Researcher: The target is a putative inhibitor of apoptosis domain protein from Rhodnius neglectus: MDVQDDLSTYQGRLKTFTESWPFSKGKLTRQEMAKAGFFYLKGDCVQCYYCEKELDCWEEEDDAFVEHKNHAAYCPFVKMFSEPPNSVTVHQAIELEKDKLLLSLDRSFEKWLKDIKEVNEQGISKFSKEIKKIRKLRL

The starting binder is a nanobody, numbered sequentially along its chain: QVQLQESGGGLVEAGGSLRLSCLGSGLNVGLRRMGWFRQAPGKEREFVASINRAENYINYADSVKGRFTISRDNAKNTVYLQMSSLKPEDTAVYYCAGSVEPGVYVWGQGTQVTVSS

The two are predicted to dock like this:
């Protein structure tokens, strides 16, 4: 695995943040974001490696880890730690990868059930497609 | 619950100017990042401009840079879009959007802007 692309580590996540990251103080620094489980996407949008939650529209007073917990309480990373870590043990890393896989499998199963239900109800809702497009919009 | 209300849309000649306003109202939850999107007939809704609460993180779509200016008045919970040097391709429904939490958006109903040639 390329060390620069290893998002399961603090250093791997930290390296994704570029000069484009707009915050240099408080609980929103690139270091705080990486400690909170996030890696950089674009603008001020970040994504958690473990739960895939994307968050943007940050304000200077926000706390990255608190907002991670508030918006993704189900995330195994925020469940495991009371405070944002900059390193994890081997045992913790194995447990986090297991829980990440389980979350991903659960999401795939729920999507499969939803797709079957929509087919049985005769088709794809145009309304659902428009909502997905709007949810991709970022300020 | 926060609601957004746009105003200031209308018909204007090419080269002209309009100022859109968007008033946030509702509970005591302050609006964070606010901004504008637009949707022309038959096209997808696209980003126009945004401004954060501290007014130190401002973004514009390339197509409007130098012509549009976003600003806000936090005391009034209002965001503005000053549009200048308007072109027929700026014709669209303009939507106000505001963030209430990271990743959580509220939307206005839209206001029509029509630029005649």
């Amino acid at each position: 695995m390329d060390v620069q692309d290893d998002l399961s580590t603090y250093q791997g996540r930290l390296k994704t943040f570029t000069e484009s990251w707009p915050f240099s103080k408080g609980k929103l620094t690139r270091q705080e974001m990486a400690k909170a489980g996030f890696f950089y996407l674009k603008g001020d949008c970040v994504q958690c490696y473990y739960c895939e939650k994307e968050l943007d529209c940050w304000e200077e007073e926000d706390d990255a880890f608190v907002e991670h917990k508030n918006h993704a309480a189900y995330c195994p990373f925020v469940k495991m730690f009371s405070e944002p870590p900059n390193s994890v043990t081997v045992h913790q890393a194995i447990e986090l990868e297991k829980d990440k896989l389980l979350l991903s499998l659960d999401r795939s199963f729920e999507k499969w059930l939803k797709d079957i239900k929509e087919v049985n109800e005769q088709g794809i809702s145009k309304f659902s497609k428009e909502i997905k497009k709007i949810r991709k919009l970022r300020l | 619950q926060v609601q957004l209300q746009e105003s200031g849309g209308g018909l204007v000649e090419a080269g002209g100017s309009l100022r859109l306003s968007c008033l946030g109202s509702g509970l005591n939850v302050g609006l964070r990042r606010m901004g504008w999107f637009r949707q022309a007939p038959g096209k997808e809704r696209e980003f126009v401009a945004s401004i954060n609460r501290a007014e130190n993180y401002i973004n514009y779509a390339d197509s409007v840079k130098g012509r549009f200016t976003i600003s806000r008045d936090n005391a009034k919970n209002t965001v503005y879009l000053q549009m200048s040097s308007l072109k027929p391709e700026d014709t669209a429904v303009y939507y106000c959007a505001g963030s209430v939490e990271p990743g959580v958006y509220v939307w206005g109903q839209g206001t029509q802007v029509t630029v005649s040639s």

Where does it sit?

Modeller: Its CDR loops cover an acidic stretch of the target, Asp56 to Asp62, plus nearby Pro22, Asp44, Leu55, Glu67 and His71. Its framework meets the target's tail, which ends at Leu139. All structures and outcomes here are computed predictions, and real binding may differ.

Researcher: Binder Arg32, in CDR1, salt-bridges target Asp62, hydrogen-bonds to the Cys57 backbone and touches Glu59. Is binding preserved, improved or reduced following p.Arg32Tyr?

Modeller: Preserved, by prediction, but in a different pose, with tyrosine against target His71. The rearrangement may offset the lost salt bridge. The starting design remains the incumbent.

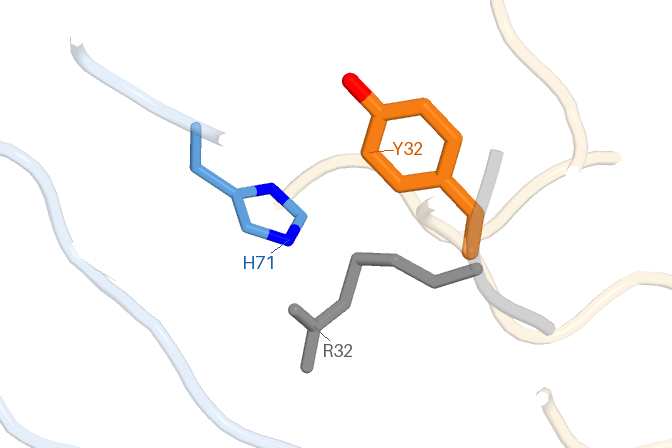
The p.Arg32Tyr edit near target His71, with the old binder laid onto the new pose (old side chain gray, new orange, target residues blue). The close-ups each come from a single predicted structure, whose polar contacts are dashed; the text counts only contacts that most of the models share.

Researcher: Take p.Arg32Val, p.Ala54Val and p.Ser99Tyr together. Binder Ala54 in CDR2 grazes target Glu59, and Ser99 in CDR3 touches target Cys57. Is this mutant stronger or weaker than the incumbent?

Modeller: Much weaker, as predicted, with no reliable pose. Lost charge pairing or crowding by tyrosine could contribute, but the edits can't be separated.

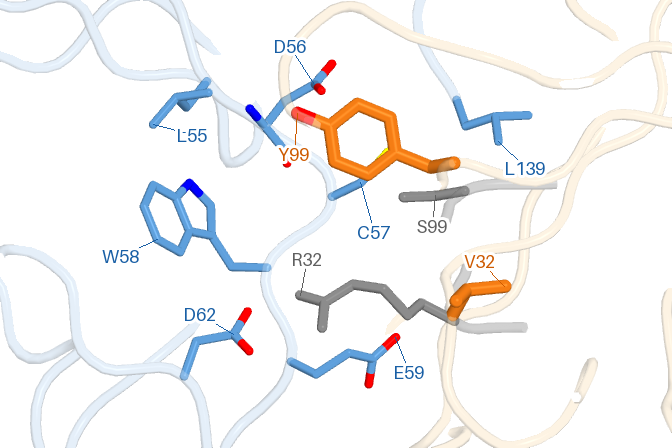
Edits p.Ser99Tyr and p.Arg32Val, laid onto the earlier pose near target Cys57 and Asp62.

Researcher: And p.Arg32Glu alone, reversing the charge facing target Asp62? Pick the word: stronger or weaker?

Modeller: Far weaker in the prediction, without a dependable pose. The acidic loop probably repels glutamate, a penalty that neutral tyrosine escapes.

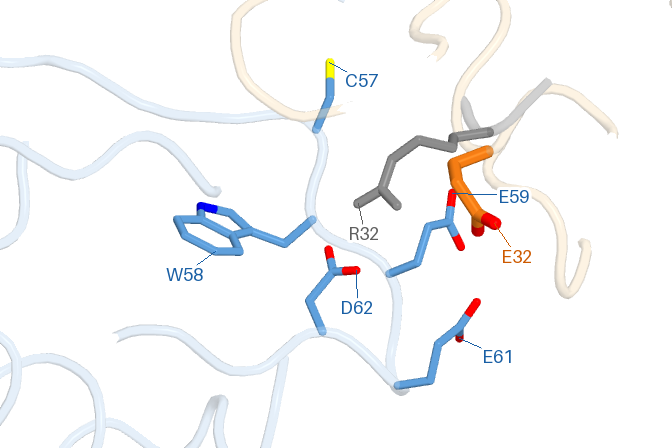
The p.Arg32Glu edit, laid onto the earlier pose near target Glu59, Glu61 and Asp62.

Researcher: Binder Asn52 grazes target Glu59, Arg53 contacts Glu59 and salt-bridges target Glu61, and Pro102 rests against target Leu55, Trp58 and Glu67. Do p.Asn52Gly, p.Arg53Met and p.Pro102His make a weaker or stronger partner?

Modeller: A much weaker one, the prediction suggests. No convincing pose emerges, and with CDR2 and CDR3 both altered, the cause is unresolved.

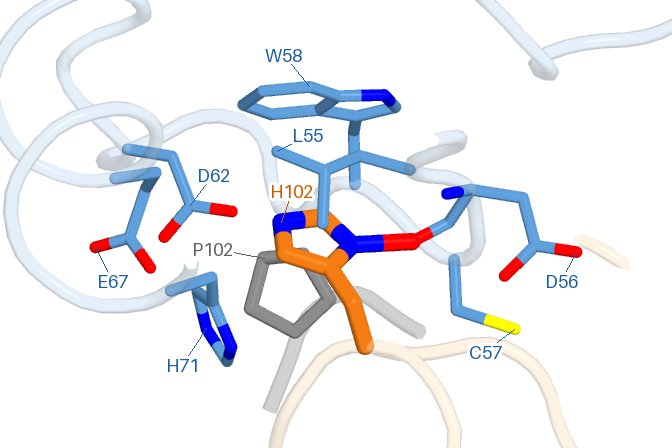
The p.Pro102His edit beside target Leu55, Trp58 and Glu67.

Researcher: Binder Tyr57 in CDR2 touches target Pro22 and Asp44, while Gly103 in CDR3 hydrogen-bonds to target Asp56, backbone to backbone. Is binding lower or higher after p.Tyr57Glu with p.Gly103Ala?

Modeller: Predicted binding is far lower, and the placement uncertain. Glutamate may repel target Asp44, or alanine may restrict a backbone that needs glycine's freedom.

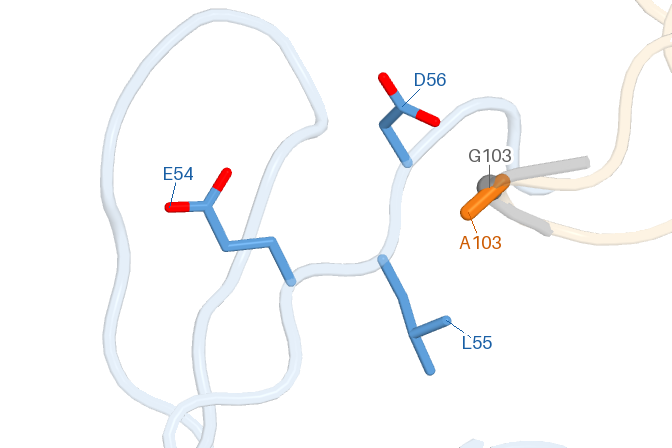
The p.Gly103Ala edit beside target Glu54, Leu55 and Asp56.

Researcher: Binder Ala54 only brushes the target, and its neighbour Glu55 has no lasting contact. Do p.Ala54Ser and p.Glu55Gly preserve, improve or reduce binding?

Modeller: They preserve predicted binding, so the incumbent stays. Neither new residue holds a target contact, which probably explains the tolerance, although binder Arg33 loses its bond to target Glu59 and Tyr57 leaves target Asp44.

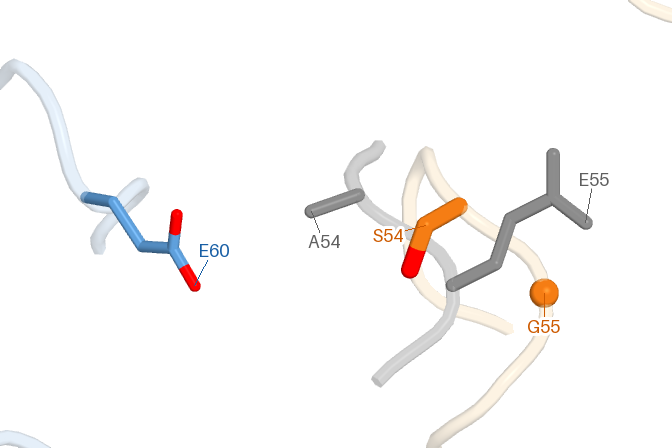
Edits p.Ala54Ser and p.Glu55Gly near target Glu60.

Researcher: What about p.Tyr57Lys, replacing the ring against target Pro22 and Asp44? Stronger or weaker than the incumbent?

Modeller: Stronger, by prediction, and it becomes the incumbent. Lysine hydrogen-bonds to the target's Pro22 backbone, while binder Arg33 and Arg53 lose their backbone bonds to target Glu59. In this background, extra positive charge may suit the acidic surroundings.

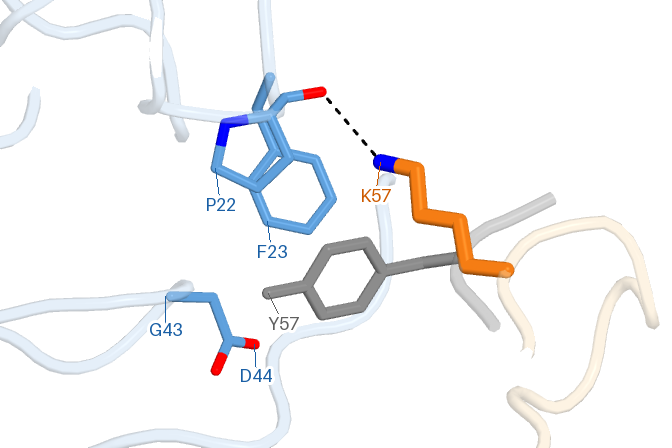
The p.Tyr57Lys edit beside target Pro22, Phe23 and Asp44.

Researcher: Binder Tyr105 in CDR3 hydrogen-bonds to target Asp56 and the Leu139 backbone, and touches Cys57 and Arg138. Combine p.Tyr105Phe with p.Arg32Pro, at the bridge to target Asp62. Which word fits, stronger or weaker?

Modeller: Weaker, by a large predicted margin. The binder relocates, putting Pro32 on target Leu105 and Phe105 on target Phe109 and Trp112. Both edits remove polar groups that plausibly fix the original pose.

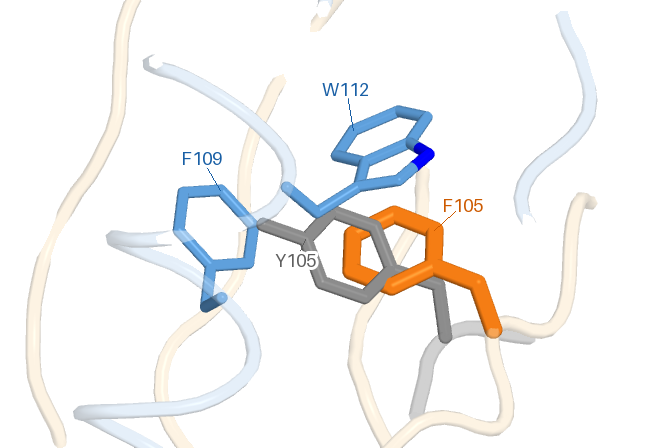
The p.Tyr105Phe edit near target Phe109 and Trp112, with the old binder laid onto the new pose.

Researcher: Binder Arg33 in CDR1 salt-bridges target Asp44, touches Cys57 and Leu139, and bonds to the Leu139 backbone. Is the p.Arg33Lys mutant a weaker or stronger partner?

Modeller: Weaker, it appears from the prediction. Lysine keeps target Asp44 and Cys57 and gains a backbone bond to Glu59, but releases Leu139. Losing that hold on the tail is the likely cost.

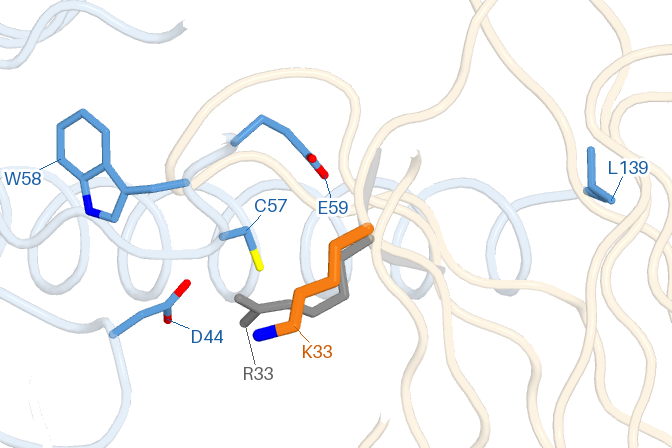
The p.Arg33Lys edit among target Asp44, Cys57, Glu59 and Leu139.

Researcher: Is binding lower or higher after p.Pro102Leu, where proline meets target Leu55, Trp58 and Glu67?

Modeller: Lower, as modelled. Leucine keeps target Trp58 and Glu67 and reaches His71, but loses Leu55. Perhaps this version of CDR3 seats the larger side chain poorly.

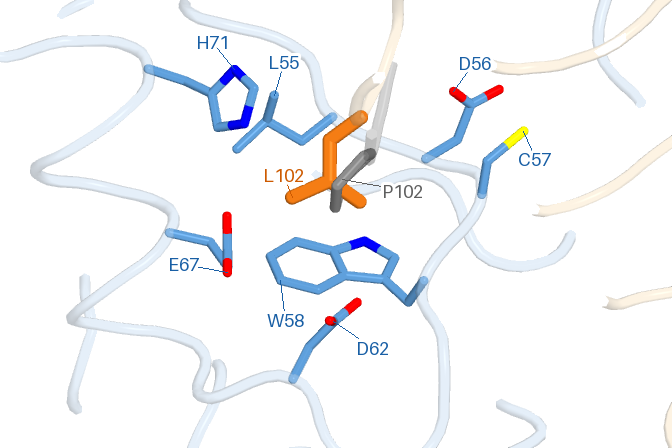
The p.Pro102Leu edit near target Leu55, Trp58, Glu67 and His71.

Researcher: Does p.Gly103His, at the backbone pairing with target Asp56, preserve, improve or reduce binding?

Modeller: It sharply reduces predicted binding. The backbone bond survives and histidine adds contacts with target Glu54 and Leu55, so the contacts don't explain the drop. Loop strain is a possibility.

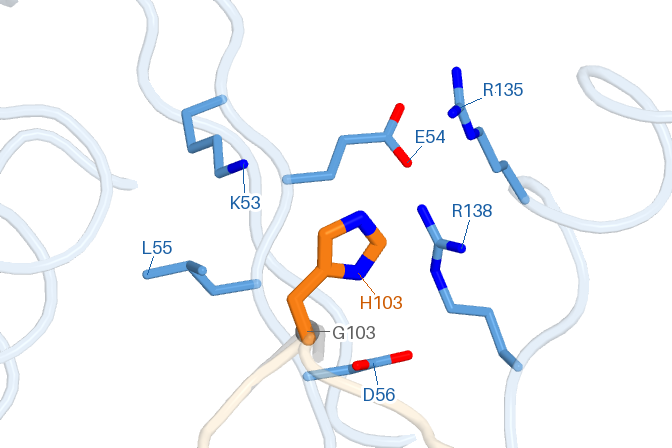
The p.Gly103His edit beside target Glu54, Leu55 and Asp56.

Researcher: Then p.Arg53Asn replaces the arginine that touches target Glu59 and pairs with Glu61. Stronger or weaker than the incumbent?

Modeller: Neither; it is predicted about on par and isn't kept. Asparagine only skims target Glu59, and the framework loses touch with target Ile134. The Glu61 bridge seems dispensable.

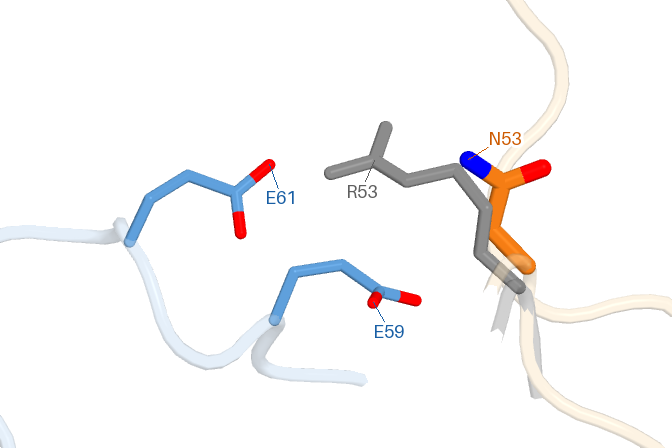
The p.Arg53Asn edit near target Glu59 and Glu61.

Researcher: Pair p.Ser99Ala, facing target Cys57, with p.Pro102Leu, facing target Leu55, Trp58 and Glu67. Pick one: stronger or weaker?

Modeller: Stronger in the prediction, making this the incumbent. Ala99 still touches target Cys57, and Leu102 now reaches target His71 while keeping all of proline's partners. Binder Arg53 and Asn56 gain hydrogen bonds to target Glu59 and Glu60, though Glu101 loses its bond to target His71. Since leucine alone does worse, alanine makes the difference here, perhaps by letting the loop settle.

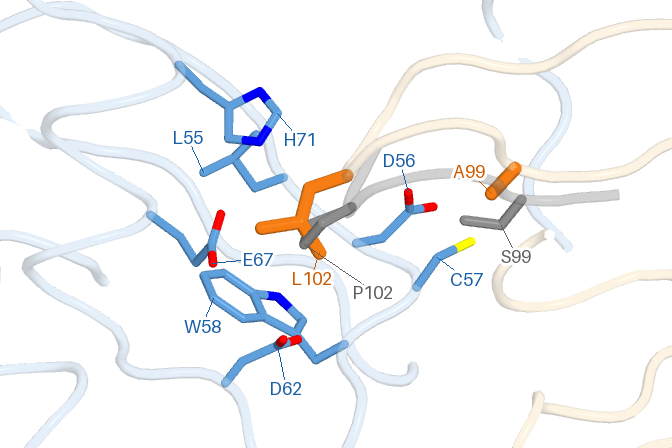
Edits p.Pro102Leu and p.Ser99Ala near target Leu55, Cys57, Trp58 and His71.

Researcher: Binder Arg32, Ala99 and Gly103 now contact target Asp62, Cys57 and Asp56, respectively. Is binding lower or higher after p.Arg32Gly, p.Ala99Met and p.Gly103Arg?

Modeller: Far lower, as computed, with no trustworthy pose. The mutant removes a salt bridge and enlarges two small residues, any of which might be responsible.

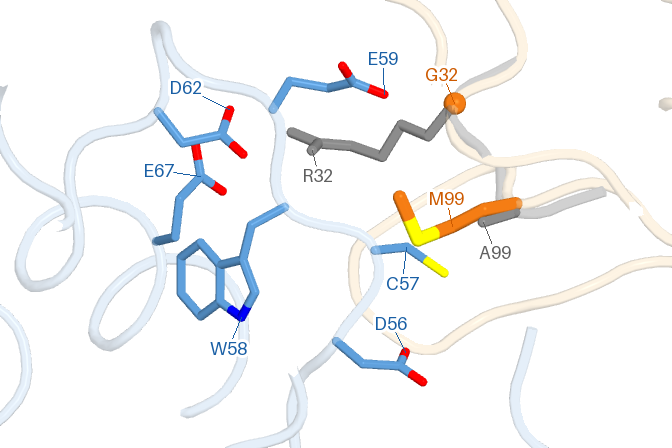
Edits p.Arg32Gly and p.Ala99Met, laid onto the earlier pose near target Cys57 and Asp62.

Researcher: Binder Ala97 in CDR3 touches target Leu139. Is binding preserved, improved or reduced by p.Ala97Val plus p.Arg32Ser and p.Ala99Leu, both beside target Cys57?

Modeller: Greatly reduced, by prediction, and the pose is unresolved. Again, lost charge and added bulk are both plausible causes.

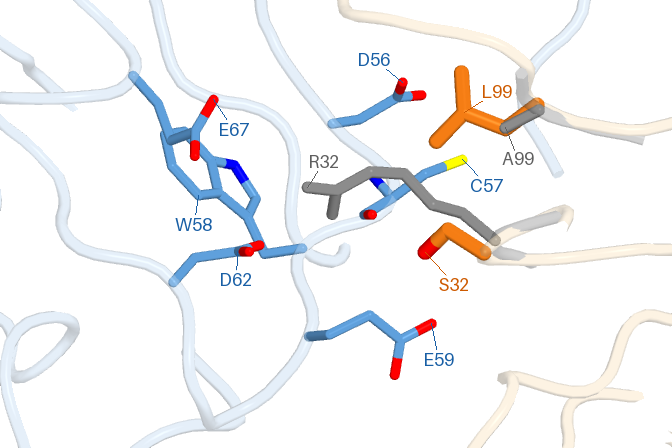
Edits p.Arg32Ser and p.Ala99Leu, laid onto the earlier pose near target Cys57, Trp58 and Asp62.

Researcher: Binder Gly35 in CDR1 just reaches target Leu139. Is the p.Gly35Leu mutant stronger or weaker than the incumbent?

Modeller: Weaker, as modelled. Leucine finds no stable contact, while binder Arg33 loses target Leu139 and Phe37 loses target Leu137. It probably takes space the tail needs.

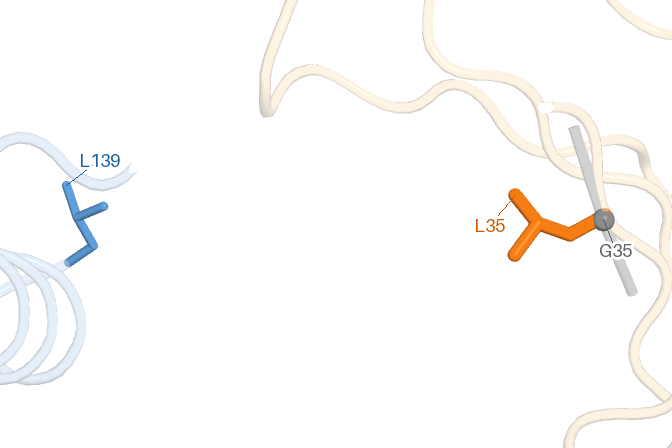
The p.Gly35Leu edit beside target Leu139.

Researcher: Binder Arg33 holds target Asp44, Cys57 and Leu139; Lys57 meets target Pro22 and Phe23; Glu101 touches target His71. Do p.Arg33Lys, p.Lys57Tyr and p.Glu101Asp give a stronger or weaker binder?

Modeller: Stronger, by prediction, and all three carry forward. Lys33 keeps arginine's partners this time, including target Leu139, and adds a backbone bond to Glu59. Tyr57 lies against target Pro22 and Asp44. Asp101 hydrogen-bonds to target His71, despite the like charge of nearby Glu67. Earlier single edits favor Arg33 and Lys57, so context seems to matter, and no one edit can take the credit.

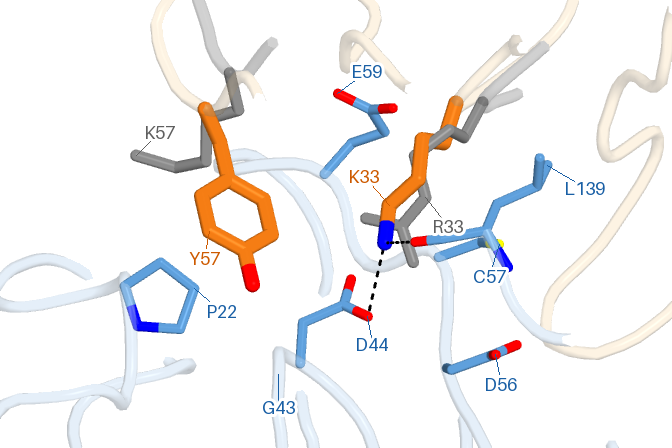
Edits p.Arg33Lys and p.Lys57Tyr near target Pro22, Asp44, Glu59 and Leu139.

Researcher: In CDR2, Ser50 touches target Leu139, Arg53 meets target Glu59 and Glu61, and Tyr57 covers target Pro22 and Asp44. Which word fits p.Ser50Lys, p.Arg53Val and p.Tyr57Ile together, stronger or weaker?

Modeller: Much weaker, in the prediction. Lys50 and Ile57 make no lasting contact, and Val53 merely grazes target Glu59. Binder Phe47 loses its contact with target Leu139, and Tyr105 its hydrogen bond there, suggesting a disturbed tail.

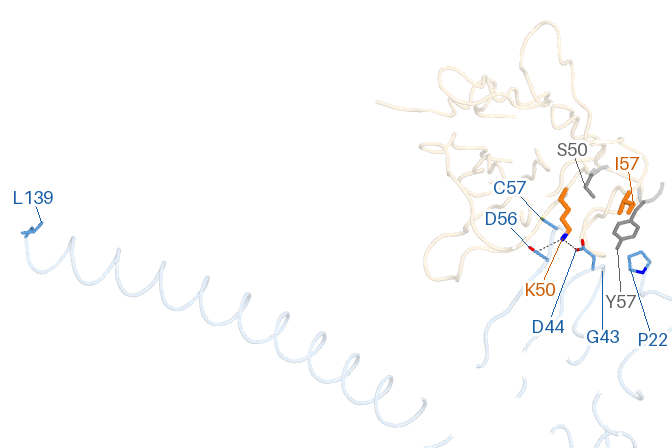
Edits p.Tyr57Ile and p.Ser50Lys near target Pro22, Asp44 and Leu139.

Researcher: Which design is best overall?

Modeller: The one carrying p.Arg33Lys, p.Ser99Ala, p.Glu101Asp and p.Pro102Leu, with Tyr57 restored. Its modelled interface is confident, and it is predicted to bind far better than the start: QVQLQESGGGLVEAGGSLRLSCLGSGLNVGLRKMGWFRQAPGKEREFVASINRAENYINYADSVKGRFTISRDNAKNTVYLQMSSLKPEDTAVYYCAGAVDLGVYVWGQGTQVTVSS

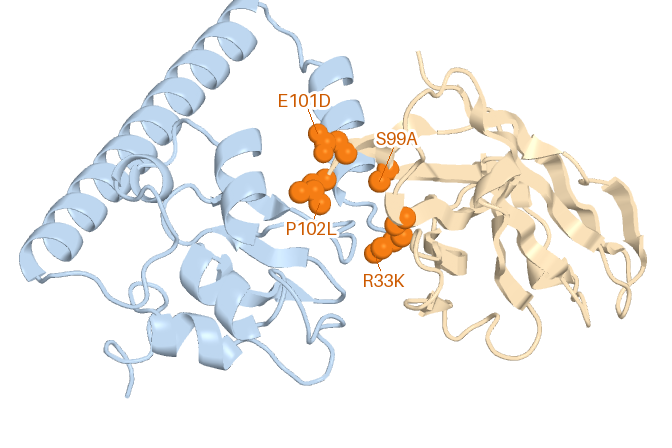
The final complex, target pale blue and binder pale orange, with side chains that differ from the start as orange spheres.

Researcher: What does this target want from a binder?

Modeller: The predictions favor positive side chains at binder positions 32 and 33, facing target Asp62 and Asp44, with 33 also holding target Leu139. They favor cradling the tail with binder Phe37, Phe47 and Tyr105, and leaving it room with Gly35 and possibly small residues at 50 and 97.

In CDR3, they favor Ala99 together with hydrophobic Leu102 against target Leu55 and Trp58, and Gly103 for backbone pairing with target Asp56. Binder Lys33, Tyr57 and Asp101 do well as a set, while positions 53 to 55 tolerate some change. They disfavor an acid at binder position 32, bulk at 35 or 103, and, less certainly, large residues at 99.